A binder for this site on a DUF4160 domain-containing protein from Alphaproteobacteria faced a mixed chemical problem. Across short helices and loops, hydrophobic side chains that favor burial lay among charged groups that need water or a partner. Nothing was measured in a lab: every structure and effect described here came from computational prediction.

The target sequence: MALFQVAVPQELVGDLEESFYQGPMLNAAGIRRLDEELVDRLNKMSIVIQSDEHPPPHFHVKFSGQNVSFSIADGTRLTGGLERYEHNIRRWWKDHRCTLIRVWNKTRPTDCPVGPVPVPPECPSGD

The starting minibinder, the first baseline: SKEEEKELEKKKFKIKRVYYQIKGVYQSMKKILENGGSEDSKLYQELLKAFKKLIKKFIELLAQ

This is the structural model for those sequences.
């Protein structure tokens, strides 16, 4: 099974990484708790957009030895892990979903059989 | 020396991460009050304890 990958802009990765260090969100309103162990670990986050040969594309958040995935299109979780940070990831997706979709659509590999993701109508007019 | 540069980078990293933790805790305390919550609530008091601990840790890191 072939994997097709697209890079996520580093500014977006930085936003989620900073959100993790501000603490896990308890709810969708963004109220956080302290994660005391996180500050003492030199963890680096990476995020990629990825698809196998079948839709839909998803993004992977790799952090602290865990690798979790969510749908770009609707933000649904696809794999387990990083559950304390679920609201952080979902809020980040909500804030950046238009960019993630457009990045996939513009930079998907030329040999990828998975096509563009429809851009939601609420996204600003874009390229 | 390489050892000194490596230790300085670790210190900068810790300071940056503690800064973000302080920011997160402070913003959450603020949100609780703005939404009509009480300073006497268990969640607010937990955050206040964390805030005080983080401020102390931040000052200690800066003094090293």
């Amino acid at each position: 099974m072939a994997l097709f990958q697209v890079a996520v802009p580093q500014e977006l990765v930085g936003d989620l990484e900073e959100s993790f260090y501000q603490g896990p969100m308890l709810n969708a309103a963004g109220i956080r708790r302290l994660d005391e162990e996180l500050v003492d670990r030199l963890n680096k986050m990476s995020i990629v957009i990825q698809s196998d040969e079948h839709p839909p594309p998803h993004f992977h958040v790799k952090f602290s030895g865990q690798n979790v995935s969510f749908s770009i299109a609707d933000g649904t979780r696809l794999t387990g892990g990083l559950e304390r940070y679920e609201h952080n990831i979902r809020r980040w997706w909500k804030d950046h979903r238009c960019t993630l979709i457009r990045v996939w659509n513009k930079t998907r590999p030329t040999d990828c059989p998975v096509g563009p993701v429809p851009v939601p109508p609420e996204c600003p007019s874009g390229d | 020396s390489k050892e000194e540069e490596k230790e300085l980078e670790k210190k900068k990293f810790k300071i940056k991460r503690v800064y973000y933790q302080i920011k997160g805790v402070y913003q959450s305390m603020k949100k609780i009050l703005e939404n009509g919550g009480s300073e006497d609530s268990k969640l607010y008091q937990e955050l206040l304890k964390a805030f005080k601990k983080l401020i102390k840790k931040f000052i200690e890191l800066l003094a090293q």

The 64-residue binder met the target with two helices. Each variant was built on the baseline, the best design up to that point, and compared with it.

G24D was predicted to diminish binding sharply. Gly24, on the binder's first helix, had only grazed target Gln22 and Arg32, and with aspartate no reliable complex emerged. Glycine lets a helix approach a surface closely, so there may have been no room for a side chain.

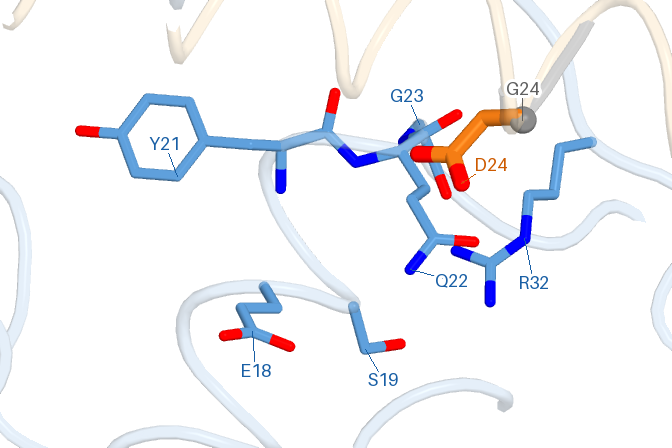
G24D laid onto the earlier design's pose near target Gln22 and Arg32, with the old side chain gray, the new one orange and target residues blue. These views use one predicted model apiece and draw its polar contacts as dashes; the text goes by what most predictions agree on, which may be fewer bonds.

The calculation favored Y20L, which became the baseline. On the first helix, Tyr20 had packed against target Glu18, Tyr21 and Gln22 and hydrogen-bonded to Glu18. Leucine kept the packing without that bond, and binder Lys16 gained a salt bridge to Glu18, plausibly a better partner for the carboxylate.

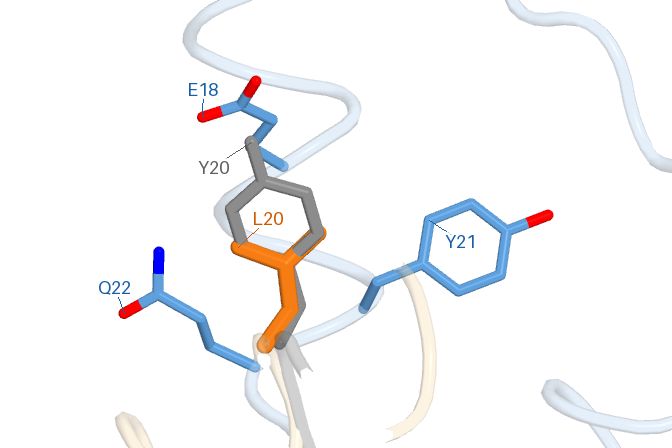
Y20L beside target Glu18, Tyr21 and Gln22.

V25E+L54D was computed to be highly unfavorable. Binder Val25 had brushed target Gln22, while Leu54, on the second helix, had rested on target Leu34. The model could not place this variant with confidence. Either carboxylate might have been costly to bury where a hydrocarbon had been.

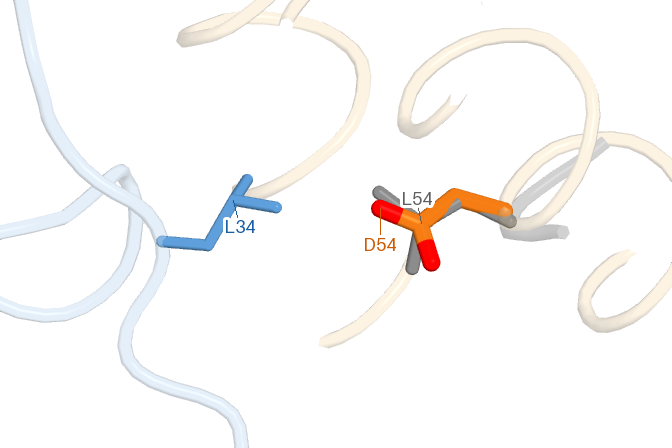
L54D near target Leu34.

A50R was strongly disfavored by the calculation. Ala50, on the second helix, had scarcely reached target Leu34. Arginine packed against Leu34 and Glu36, but binder Glu46 lost its salt bridge to target Arg33. The long, charged side chain probably disturbed the neighboring fit.

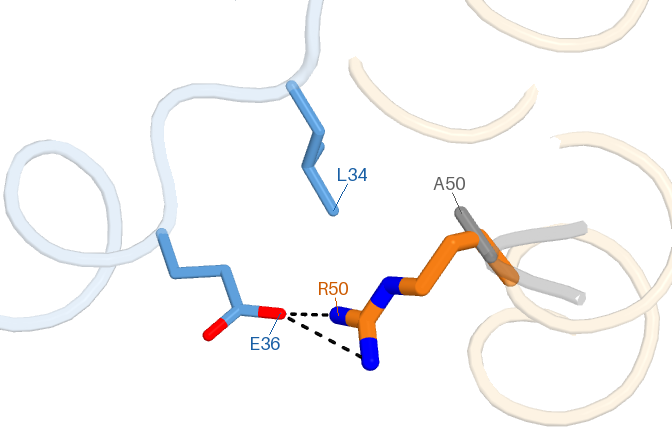
A50R with target Leu34 and Glu36.

G24R was predicted to diminish binding severely. The light touch on target Gln22 and Arg32 gave way to an uncertain pose. With both charge signs now disfavored here, crowding seemed a likelier cause than electrostatics.

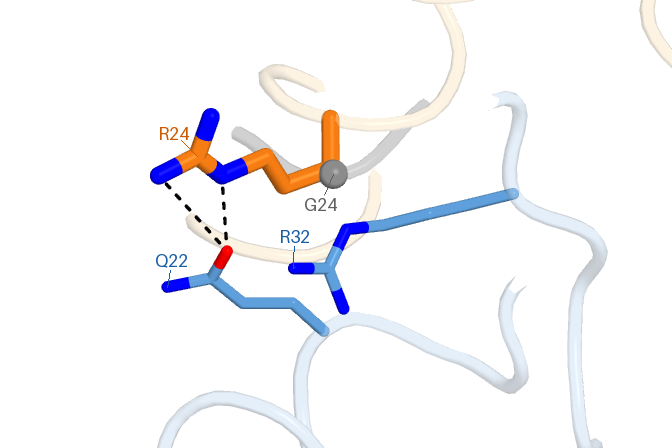
G24R near target Gln22 and Arg32.

G24S+A50Y was computed to be very unfavorable. It enlarged two small binder residues, one facing target Gln22 and Arg32 and the other Leu34, and left no dependable binding mode. The tyrosine's bulk could have been responsible, so serine could not be judged separately.

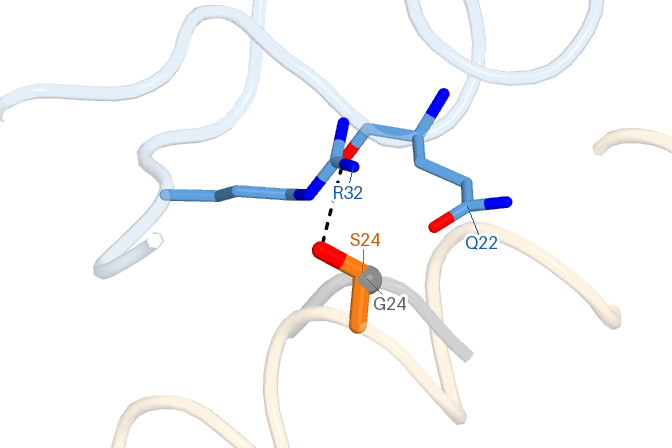
G24S near target Gln22 and Arg32.

The calculation disfavored K31N. Lys31, late in the first helix, had packed on target Ile31 and hydrogen-bonded to the Ala29 backbone, though it lay near the like charge of target Arg91. Asparagine removed that repulsion and still touched Ile31 but lost the bond, perhaps because it was too short.

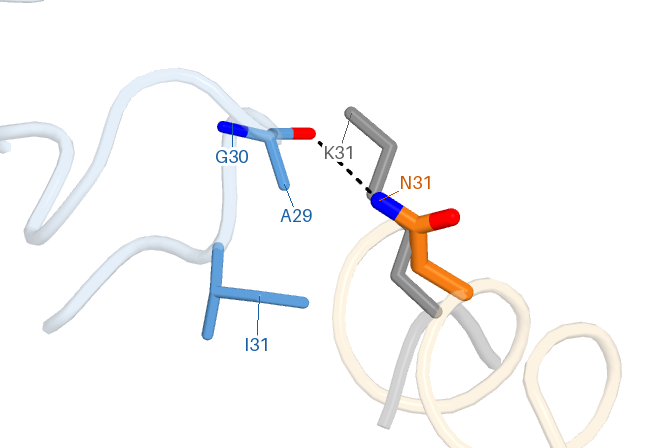
K31N beside target Ala29, Gly30 and Ile31.

For L20H+K31M, the model predicted greatly diminished binding. Histidine touched target Glu18 and Tyr21 but not Gln22, and binder Lys16 lost its bridge to Glu18. Methionine packed on target Gly30 and Ile31 without lysine's backbone bond. Either loss could have mattered.

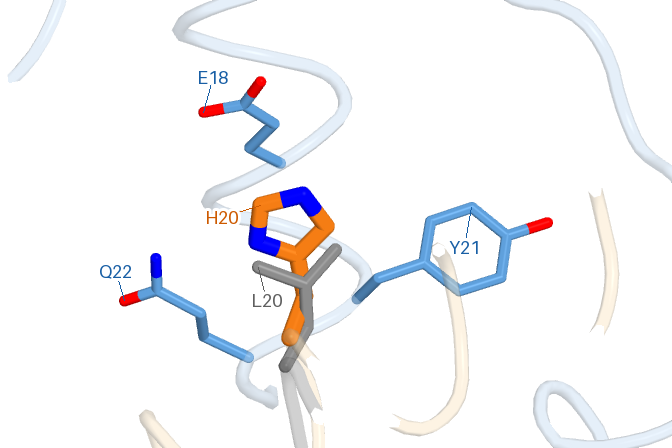
L20H with target Glu18, Tyr21 and Gln22.

Q21K+S28H was heavily disfavored by the calculation. On the first helix, Gln21 had lain against target Leu34 and Val39, and Ser28 had touched target Ile31 while hydrogen-bonding to the Arg32 backbone. No trustworthy pose remained. A charge beside hydrophobic residues, or a ring in serine's small space, might explain this.

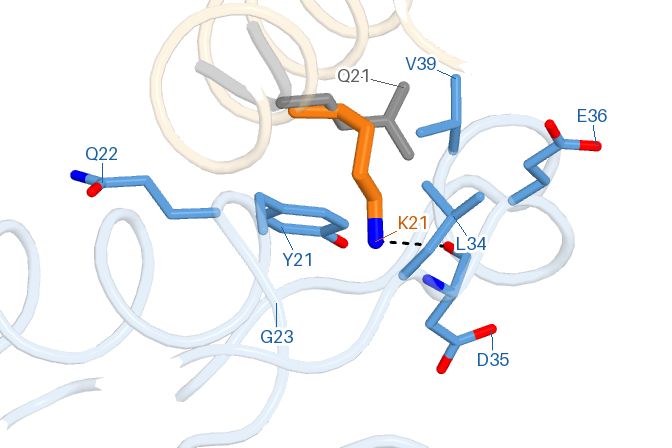
Q21K near target Leu34, Asp35 and Val39.

L43Y was computed to be unfavorable. Like the leucine before it on the second helix, tyrosine packed on target Leu26, and it added a hydrogen bond to the Arg32 backbone. Binder Lys23 gained contact with target Gln22, but the bridge from binder Glu46 to Arg33 disappeared.

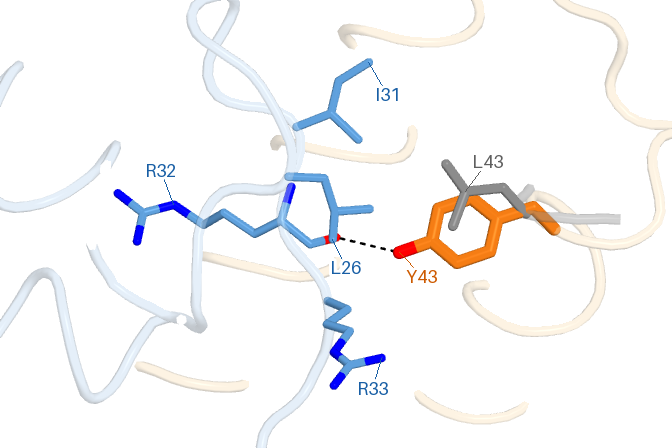
L43Y among target Leu26, Arg32 and Arg33.

L43W was predicted to diminish binding. Tryptophan extended the packing from target Leu26 to Ile31, while binder Lys14 bridged to target Asp40 and binder Arg17 touched target Val39. These gains did not explain the result, although both aromatic variants suggested that leucine's size suited this spot better.

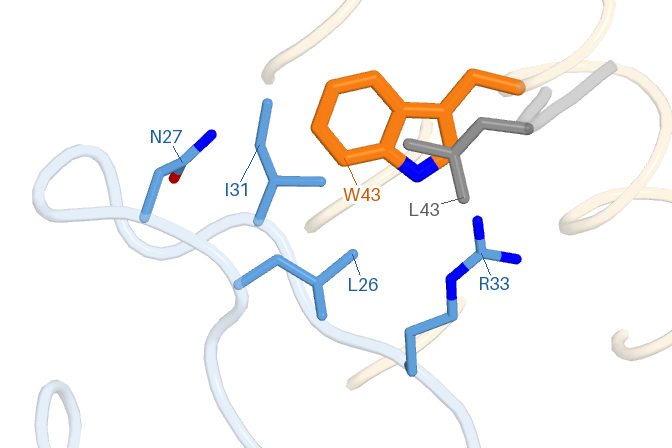
L43W beside target Leu26 and Ile31.

The calculation disfavored K12L+L20Y. Binder position 12 made no lasting target contact with either side chain. Tyr20 recovered its hydrogen bond to target Glu18, and binder Lys16 lost its bridge there. This mirrored Y20L, making the restored tyrosine the likely cause.

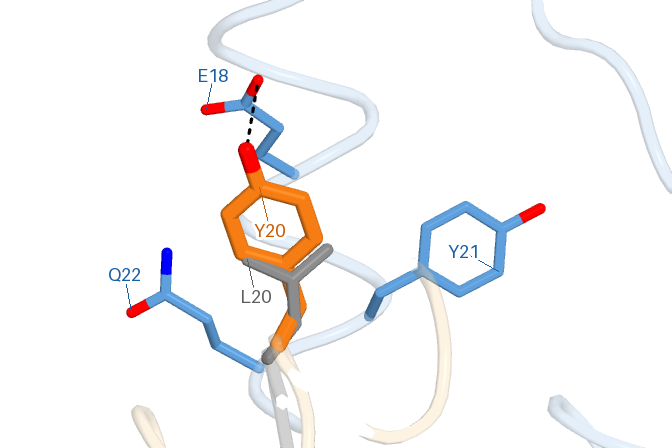
L20Y with target Glu18, Tyr21 and Gln22.

K31I+L54V was predicted to boost binding, and both mutations entered the baseline. Isoleucine kept contact with target Ile31, giving up the Ala29 bond but also the charge near Arg91. Valine lacked leucine's steady contact with target Leu34. Binder Lys14 bridged to target Asp40, Arg17 replaced binder Gln21 against target Val39, and binder Lys53 packed on target Glu36. The binder may have settled differently, but neither mutation could be credited alone.

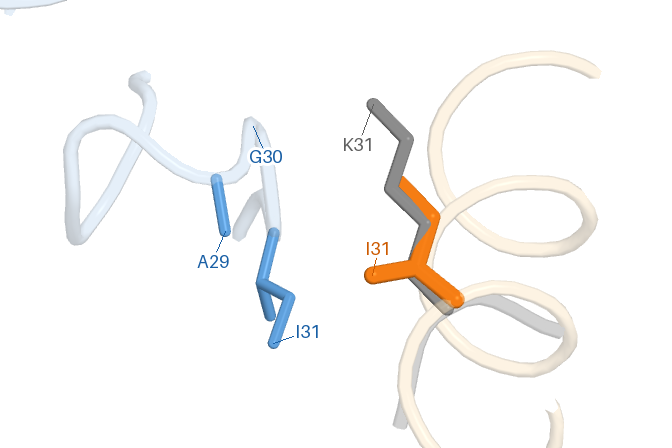
K31I beside target Ala29, Gly30 and Ile31.

K10E was computed to be roughly neutral and was not kept. Neither lysine nor glutamate at this early position on the first helix held a steady target contact, which probably explained the tolerance of charge reversal.

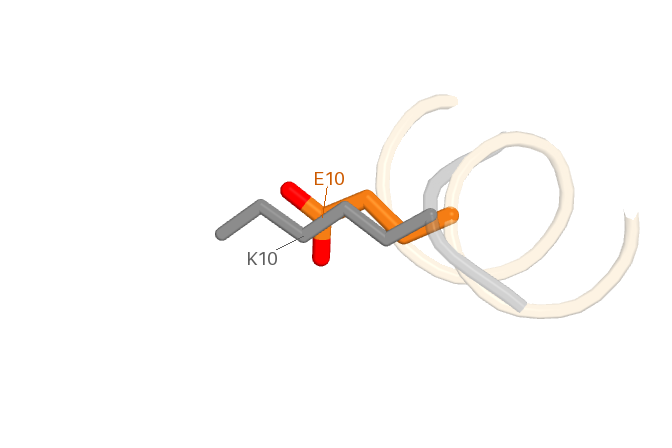
K10E, with no target residue close enough to be drawn.

V18W+K53R was computed to be unfavorable. On the first helix, tryptophan turned a glancing contact with target Val39 into packing on Val39 and Glu36. On the second, arginine kept lysine's salt bridge to Glu36 but lost its packing. Binder Gln21 gained contacts with target Val39 and the Tyr21 backbone. The contacts offered no clear cause.

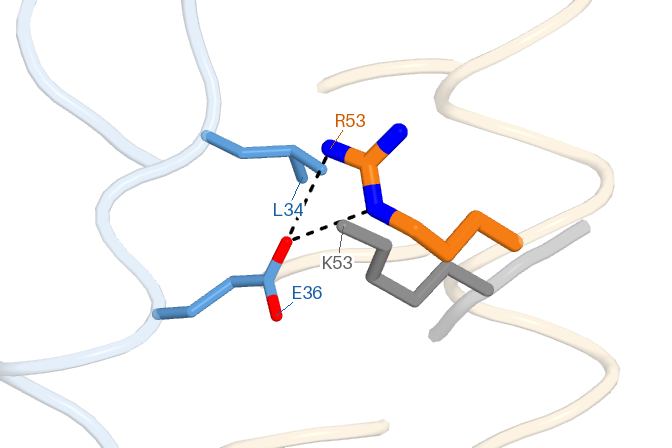
K53R with target Leu34 and Glu36.

The model predicted that S28E would diminish binding substantially. Glutamate retained serine's contact with target Ile31 and its bond to the Arg32 backbone, and added packing on Arg32. However, binder Ile31 and Ile32 both lost contact with target Ile31, suggesting that the longer side chain held the helix away from this loop.

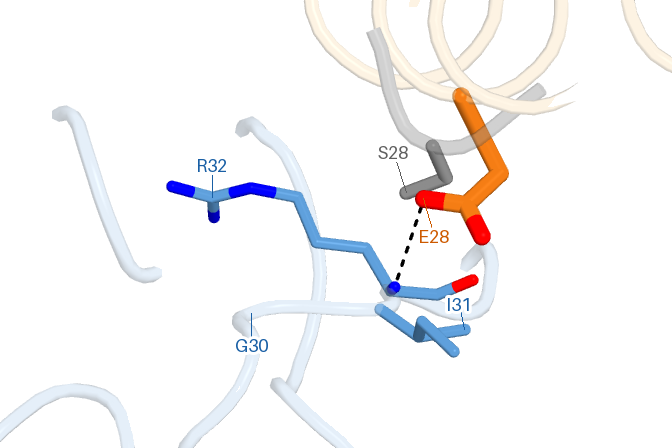
S28E beside target Gly30, Ile31 and Arg32.

I31Q left predicted binding about the same, so isoleucine stayed. Glutamine packed on target Ile31 and restored the Ala29 backbone bond, while binder Ile32 lost its contact with target Ile31. The position evidently did not require a purely hydrophobic residue.

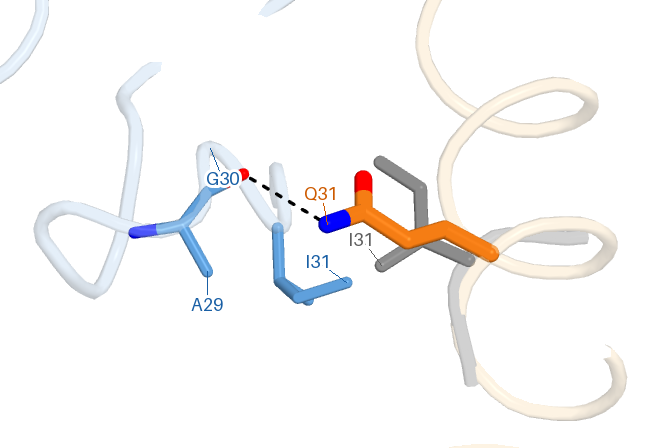
I31Q with target Ala29, Gly30 and Ile31.

R17I was favored by the calculation and carried forward. On the first helix, Arg17 had packed on target Tyr21 and Val39 and hydrogen-bonded to Tyr21 and the Arg41 backbone. Isoleucine gave up those bonds but extended the packing to Leu42. Binder Phe13 gained contacts with target Tyr21, Leu42 and Lys44, although binder Lys14 lost its Asp40 bridge. A continuous hydrophobic patch apparently outweighed the polar losses.

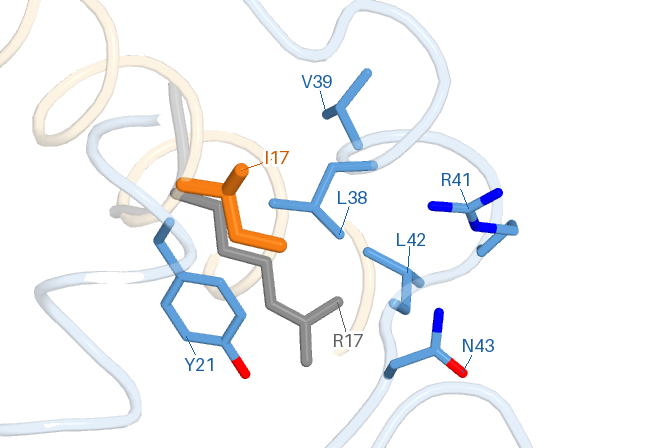
R17I among target Tyr21, Val39 and Leu42.

G24N was computed to be strongly unfavorable. Where glycine had hardly touched, asparagine hydrogen-bonded to target Gln22 and packed on Arg32. Binder Gln21 and Lys57 also gained contacts, but binder Phe13, Val18 and Leu20 lost theirs with target Lys44, Val39 and Tyr21, respectively. Accommodating a side chain probably displaced the helix.

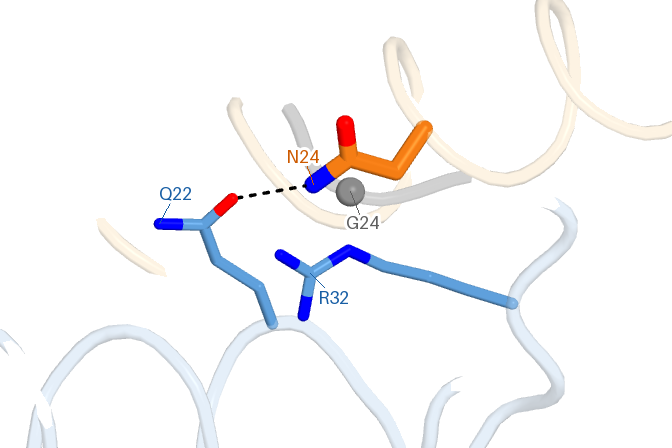
G24N beside target Gln22 and Arg32.

The best design overall carried R17I+Y20L+K31I+L54V. It was predicted to bind far better than the start, with a confidently modelled interface.

Its sequence: SKEEEKELEKKKFKIKIVYLQIKGVYQSMKIILENGGSEDSKLYQELLKAFKKVIKKFIELLAQ

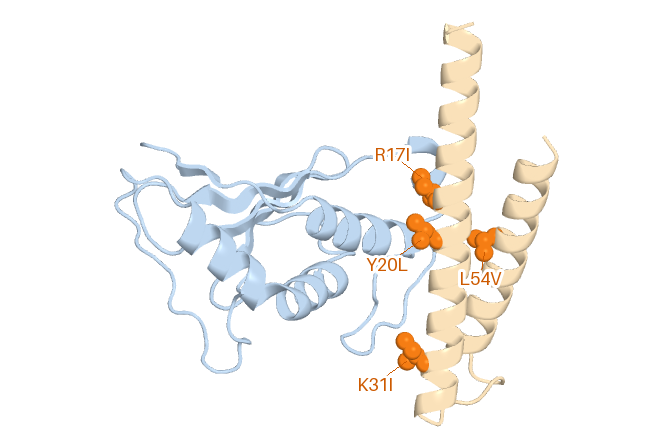
The final complex, with the target pale blue, the binder pale orange and side chains that differ from the start as orange spheres.

For this target, the predictions favored a hydrophobic face on the first helix, with Phe13, Ile17 and Val18 covering the patch formed by target Tyr21, Val39 and Leu42, and Leu20 beside Tyr21 and Gln22. Farther along, they favored glycine at 24, a small hydrogen-bonding serine at 28, and isoleucine or glutamine at 31 against target Ile31. Binder Gln21, Ala50 and Val54 covered target Leu34 in the final model, and Gln21 also bonded to the Asp35 backbone. Salt bridges joined binder Lys16, Glu46 and Lys53 to target Glu18, Arg33 and Glu36, respectively.

The calculations argued against replacing Gly24, placing long charged residues at 28 or 50, and swapping leucine for an aromatic ring at 20 or 43. They favored compact side chains that fitted the surface, since an added hydrogen bond or contact often came at the expense of neighboring interactions.